# Reading a minibinder's interface with a dioxygenase domain

The target, an intradiol ring-cleavage dioxygenase domain-containing protein from Pseudomonadota: MKISRREFAAGAAGVALSAGLDPNSAGAQQRLRPTGQETLGPYYPVRTPASNDPDLTHYPGRQGRASGQLIELTGRVLDTAGRPLPQARITIWQANAAGRYTNPVDHNPVPLDPNFLGVASFRVGRDGSYRLRTVKPGPYPEPSGTIRTPHIHFDVTNADYRLVTQMYFPGESLNATDLLLSTLAVRHRDPASAICNRAATSEPGLLAYSWDIVLLT

The starting 65-residue minibinder: MMTRKEIIESIKKNIIRLVILLELLPQQEELEKKGFKPQNGDSASDLRVAIEDVIEKIKELIKEL

Folding the sequences together gives this model.
Amino acid sequence: MKISRREFAAGAAGVALSAGLDPNSAGAQQRLRPTGQETLGPYYPVRTPASNDPDLTHYPGRQGRASGQLIELTGRVLDTAGRPLPQARITIWQANAAGRYTNPVDHNPVPLDPNFLGVASFRVGRDGSYRLRTVKPGPYPEPSGTIRTPHIHFDVTNADYRLVTQMYFPGESLNATDLLLSTLAVRHRDPASAICNRAATSEPGLLAYSWDIVLLT
Amino acid sequence: MMTRKEIIESIKKNIIRLVILLELLPQQEELEKKGFKPQNGDSASDLRVAIEDVIEKIKELIKEL
């Protein structure tokens, strides 16, 4: 990996053994690395309706379900000591399975899904936990000509911190060429930390994932 | 020795990385202005360093054309 002139100078001053631990956590116990920020992007939701149990795949009181691979995402919002942050609010937005956002500025020539909400905003539980039911987002081209690997945008806010980031999926060949994901390494972050983990599921047709979000407090 | 085609492709990738960092910098500057604590390795100062490093990489690649 090529280290930039300025990053090399900063890295040389740190003399850190980058074994996946934050050098600033060299005390008596290991600390979790903070989740890296990512760009907000052009599709931040115009409206963020609150939800107690976010499910992007079905409008209450309607028949029909969003097209695509049904997924359930769970995790916790934690500080670097692994303690839950129960005051966090999560806002998410994502493309549908075809790669189209509900934000009207998205002109990607694939169809909207009338059963897909695409956006949710919710509070975490008292133990920092969150759960989201959605469909796996499709890849899509950006105006720059690159193809974005499947990802979900997160805006995580509490009284002291705001983190805008993106979560990625394991097993996607496009992860190798997604420049936003690889830009984490330019900033001395492990891109794997942005990739969620597969989890066990008991529901047929549902894929489960887990992803913890770590804030420096 | 990189081919001319490989050098051009690397320049294109690094230009896109530069655009990404240039989008991220004002986003982070706004958060810090509002008093939010930067995540480790993602401060506005860190992003400025990353930007300069990508610019230097692009300049090095251009010299190889």

The site spans a target helix carrying Leu179, Thr183 and Arg187, a loop around Gln37, the Asp160–Val164 stretch and the C-terminal tail. The binder approaches with two helices and their connecting loop.

Every structure and binding outcome here is predicted, not measured. Each trial mutates the parent, the best binder so far.

## Trial 1

Does G41A+K57R push predicted affinity up or down?

Result: Down, so the parent stays. In the binder's loop, Ala41 only grazes target Arg187, while neighboring Asp42 loses a backbone hydrogen bond to target Gln37. Perhaps the loop needs glycine's flexibility. Position 57 stays off the interface.

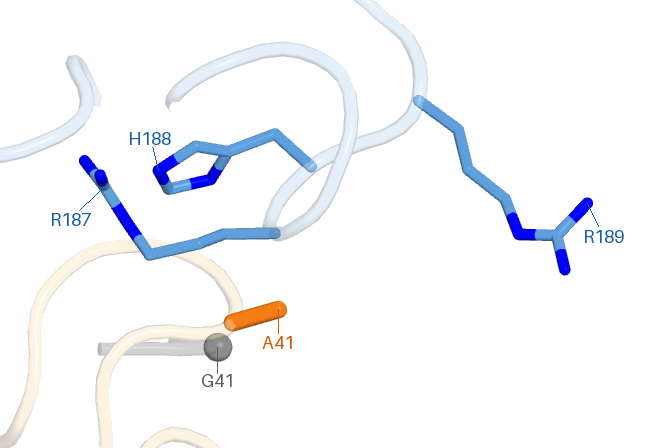
G41A near target Arg187, His188 and Arg189, with the old side chain gray, the new one orange and target residues blue. Each close-up shows one of several predicted models, with close polar atoms joined by dashes; a bond that most other predictions lack is treated as absent in the text.

## Trial 2

True or false: L31K+F36H+P38A+K57W changes predicted binding very little?

Result: False; it deteriorates sharply, and the parent stands. Binder Phe36 lay against target Asp160, Tyr161 and Arg162, a footing the smaller, polar histidine nearly abandons. Lys31 trades packing for hydrogen bonds, and Trp57 reaches target Ile3 and Phe8, evidently without compensating.

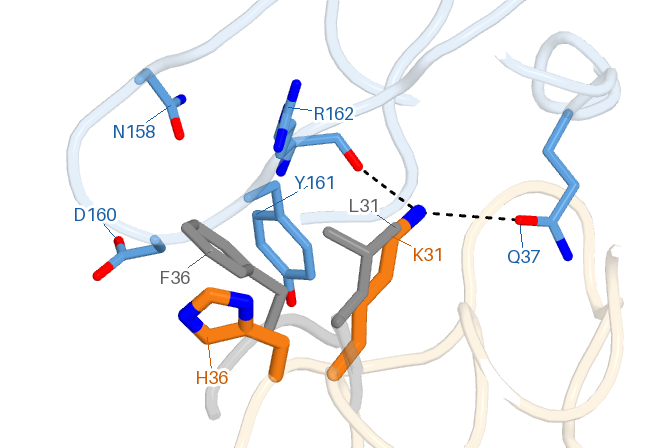
F36H and L31K beside target Gln37, Asp160, Tyr161 and Arg162.

## Trial 3

With K37N+D53Y, is the modelled complex more or less stable?

Result: Much less stable, so both are dropped. Binder Lys37 rested against target Tyr161 and hydrogen-bonded to the Thr217 backbone. Asparagine, probably too short, does neither, and nearby Gln39 loses its hold on the target's tail. Binder Tyr53 adds little.

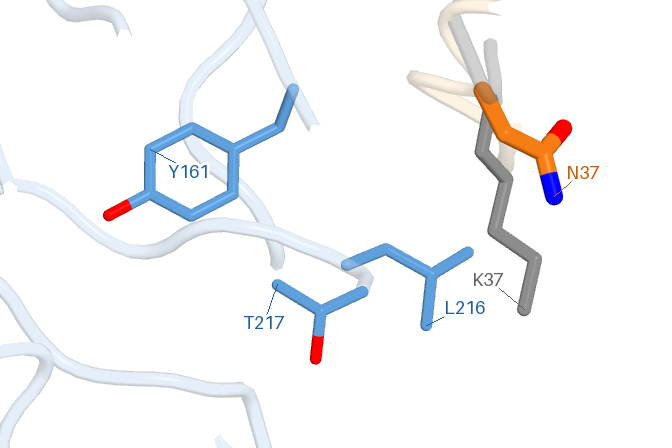
K37N with target Tyr161, Leu216 and Thr217.

## Trial 4

What does L21Q+L24Y do to the predicted interaction?

Result: It loosens it drastically, and the parent stays. The binder can no longer be placed reliably. Its two first-helix leucines covered target Thr183, Arg187 and Gln37–Thr39, a surface that may not accept polar or bulkier replacements.

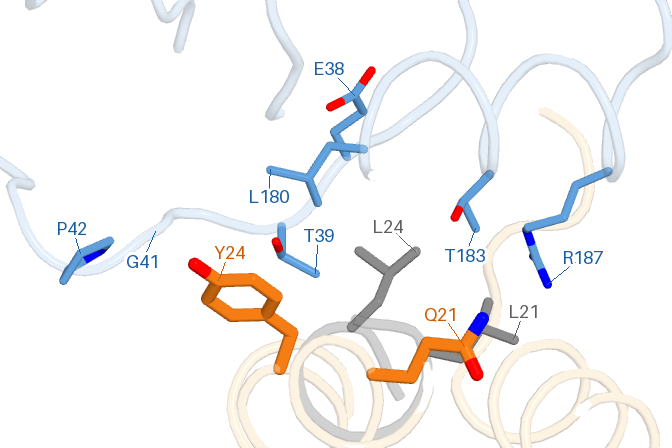
L24Y and L21Q among target Glu38, Thr39, Thr183 and Arg187.

## Trial 5

Would you expect L24Q+K37L+D42N+E60S to raise or lower computed affinity?

Result: It lowers it steeply, leaving no trustworthy pose and nothing to keep. Binder Asp42 formed salt bridges with target Arg187 and Arg189, which neutral asparagine cannot. The well-connected Leu24 and Lys37 go too, so blame cannot be assigned.

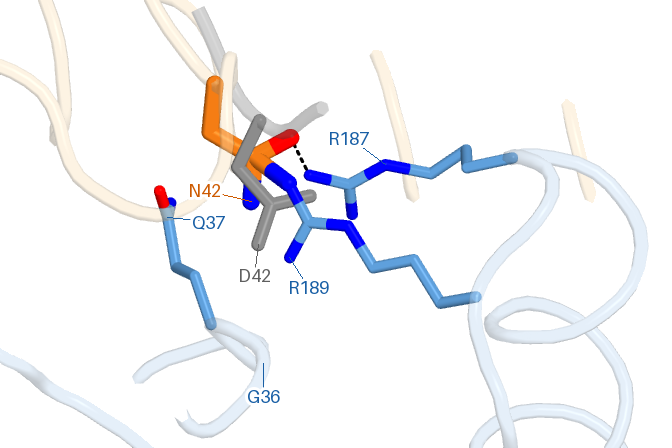
D42N near target Gln37, Arg187 and Arg189.

## Trial 6

True or false: Q39L+V49G leaves predicted binding much as it was?

Result: False; it weakens, and the parent remains. Binder Gln39 hydrogen-bonded to the target's Leu216 backbone, whereas leucine here only brushes the tail. Position 49 is off the interface, but glycine may destabilize the binder's second helix.

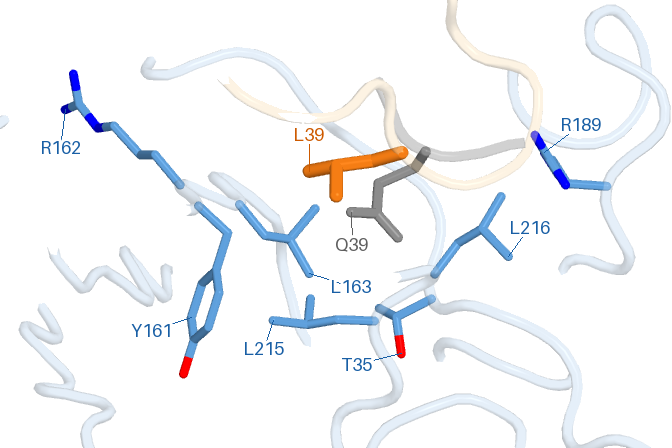
Q39L with target Arg162, Leu215 and Leu216.

## Trial 7

Does L31F+N40E make the modelled complex more or less stable?

Result: More stable, giving a new parent. Binder Phe31 keeps leucine's contact with target Arg162, and its larger ring also reaches Val164. Glu40 swaps a hydrogen bond to target Asp22 for a salt bridge with Arg31. Binder Gln39 also gains backbone partners on the target.

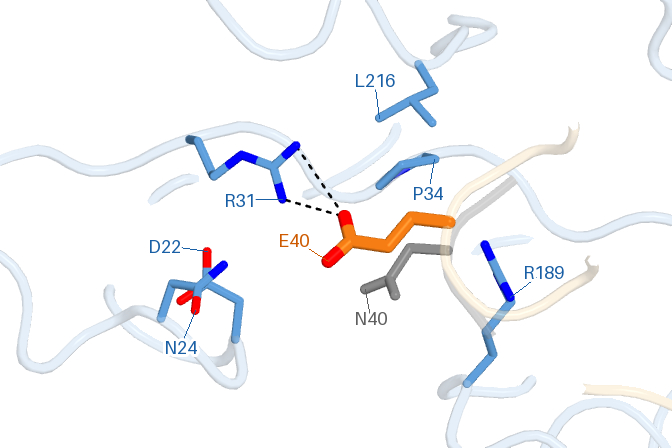
N40E near target Asp22, Arg31 and Arg189.

## Trial 8

How does L21I+L47I affect the predicted interaction?

Result: It tightens it, and both carry forward. Binder Ile21 stays on target Thr183 but shifts from Arg187 to Val186, while Ile47 draws back from Arg187. These contacts don't readily explain the gain.

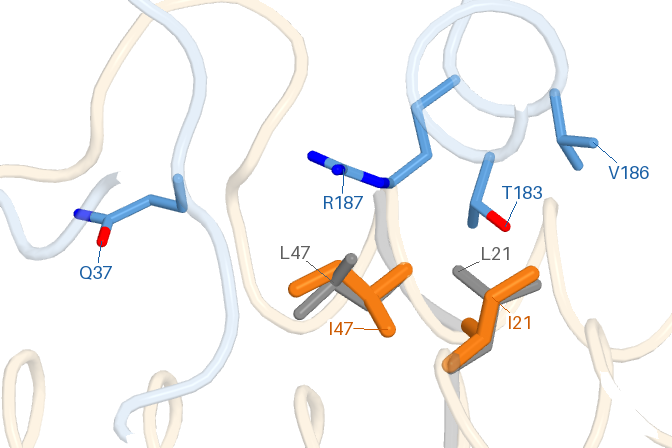
L21I and L47I beside target Thr183, Val186 and Arg187.

## Trial 9

Which way does R17I+F36Y+Q39L+A50D move predicted affinity?

Result: Up, making this the parent. Binder Ile17 settles against target Val186, Asp50 forms a salt bridge with Arg187, and Tyr36 keeps phenylalanine's contacts. Leu39 gives up hydrogen bonds to nestle among target Tyr161, Leu163 and Leu215–Thr217. Q39L was in a losing pair in trial 6, so its value may depend on its company.

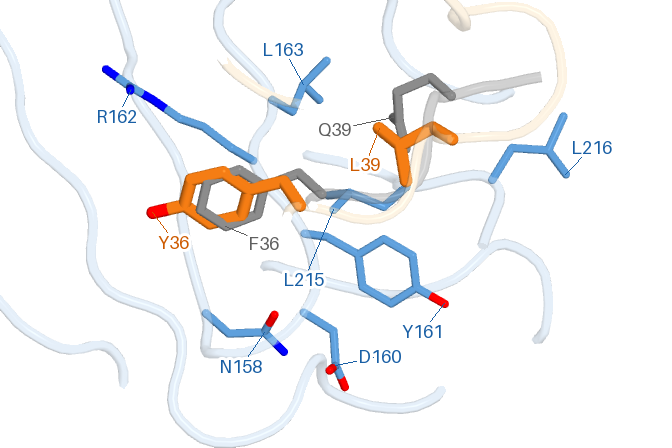
Q39L and F36Y with target Tyr161, Arg162, Leu163 and Leu215.

## Trial 10

True or false: L24H+L39R makes little difference to predicted binding?

Result: False; it worsens, so the parent holds. Binder His24 loses leucine's contact with target Arg187. Arg39 hydrogen-bonds to the target's backbone but brings positive charge close to target Arg189, a likely repulsion.

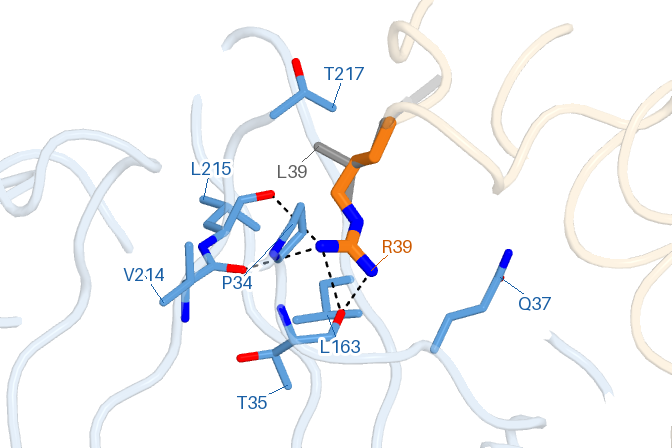
L39R among target Thr35, Leu163, Val214 and Leu215.

## Trial 11

Is the modelled complex more or less stable with I21V+E23M+Y36R+D53S?

Result: Less stable, and none is kept. The shorter binder Val21 no longer reaches target Thr183. Arg36 adds hydrogen bonds to the target's Asn158 and Ala159 backbone, yet Ile17 and Leu39 lose packing, which may matter more. Positions 23 and 53 remain peripheral.

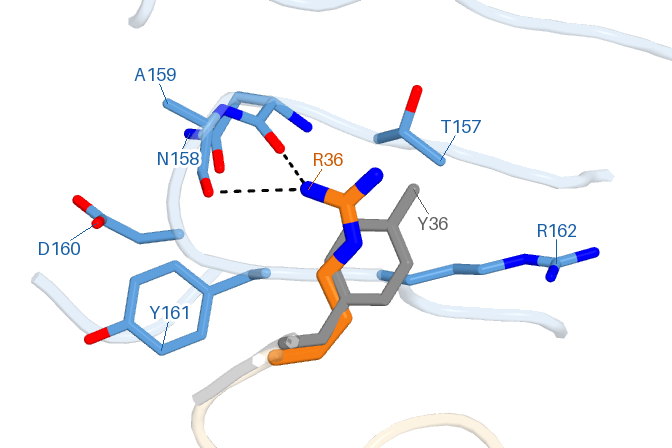
Y36R beside target Asn158, Ala159, Tyr161 and Arg162.

## Trial 12

What happens to the predicted interaction with Q28I+E40N+D50L+D53E?

Result: It loosens, and the parent stays. Binder Ile28 cannot make glutamine's hydrogen bond to target Gln37, and Leu50 replaces the Arg187 salt bridge with nonpolar contact. Those losses are plausible causes, since Asn40 preserves its backbone bonds to the target.

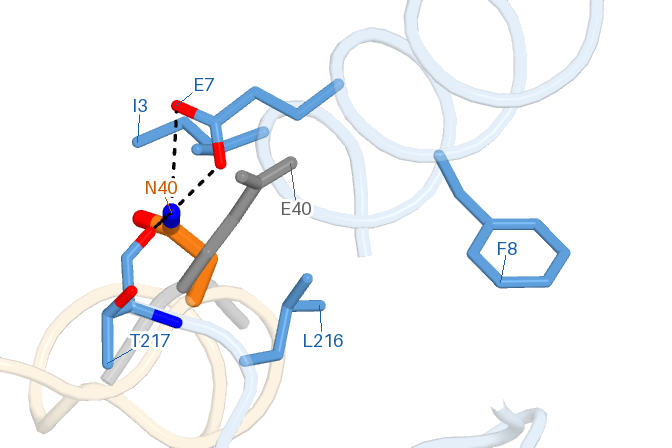
E40N near target Leu216 and Thr217.

## Trial 13

Does Y36F+E64M send computed affinity up or down?

Result: Neither, it seems, so the parent is retained. Either ring at binder position 36 lies against target Tyr161 and Arg162, suggesting the hydroxyl is dispensable. Position 64 is away from the interface.

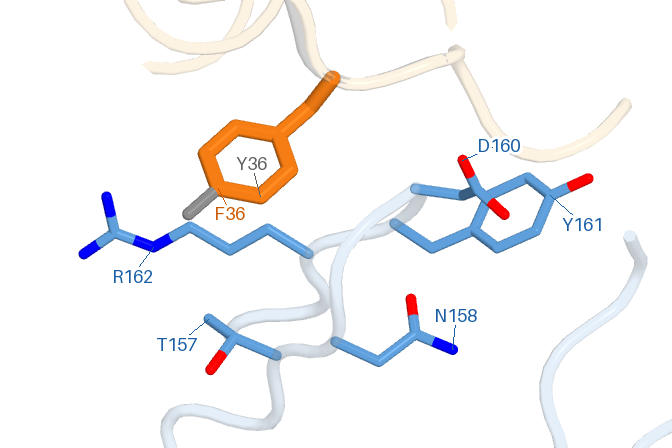
Y36F with target Tyr161 and Arg162.

## Trial 14

True or false: F31M+E40W hardly changes predicted binding?

Result: True, and the parent stays. Binder Met31 keeps target Arg162 but loses Val164. Trp40 adds contact with target Arg5 and Phe8 while preserving backbone bonds to Arg189 and Leu216. Gains and losses may cancel, or both may be minor.

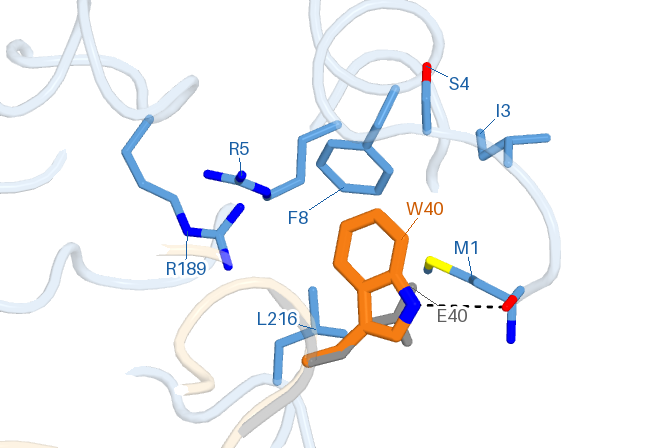
E40W among target Arg5, Phe8, Arg189 and Leu216.

## Trial 15

Would I20R+I47L leave the modelled complex more or less stable?

Result: Less stable, so both are discarded. Binder Ile20 covered target Leu179, Leu180 and Thr183. Arginine keeps only Leu180, and its new salt bridge with target Glu142 apparently doesn't repay the loss. Binder Leu47 regains target Arg187, while Gly41 loses its hydrogen bond there.

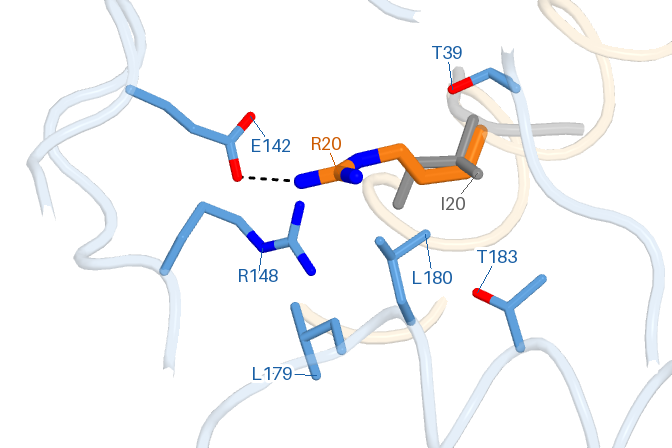
I20R near target Glu142, Leu179, Leu180 and Thr183.

## What this target wants

The best design comes from trial 9, combines R17I+L21I+L31F+F36Y+Q39L+N40E+L47I+A50D, and is predicted to bind far better than the start, with a confidently modelled interface.

Its sequence: MMTRKEIIESIKKNIIILVIILELLPQQEEFEKKGYKPLEGDSASDIRVDIEDVIEKIKELIKEL

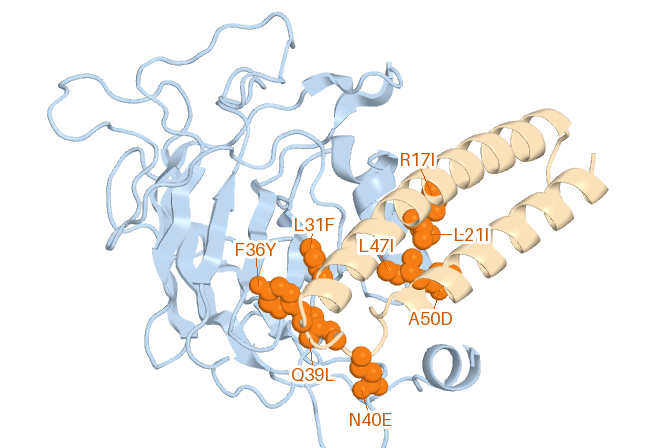
The final complex, with the target pale blue, the binder pale orange and side chains that differ from the start as orange spheres.

Mutations always came in groups, so individual preferences are inferences. On the binder's first helix, the predictions favor aliphatic side chains: Ile16, Ile17, Ile20 and Ile21 along the target's Leu179–Arg187 helix, and Leu24 against its Gln37–Thr39 loop. Binder Gln27 and Gln28 add hydrogen bonds to that region, and position 31 suits a large hydrophobic residue facing target Arg162.

In the binder's loop, they favor phenylalanine or tyrosine at 36, a long lysine at 37, glycine at 41 and, in the final setting, leucine at 39. Position 40 binds largely through its backbone and looks more forgiving. Binder Asp42 and Asp50 supply negative charge for target Arg187, with Asp42 also pairing with Arg189.

The predictions argue against polar replacements at binder positions 20, 21 and 24, positive charge near target Arg189, removing either aspartate, and glycine at position 49 in the second helix.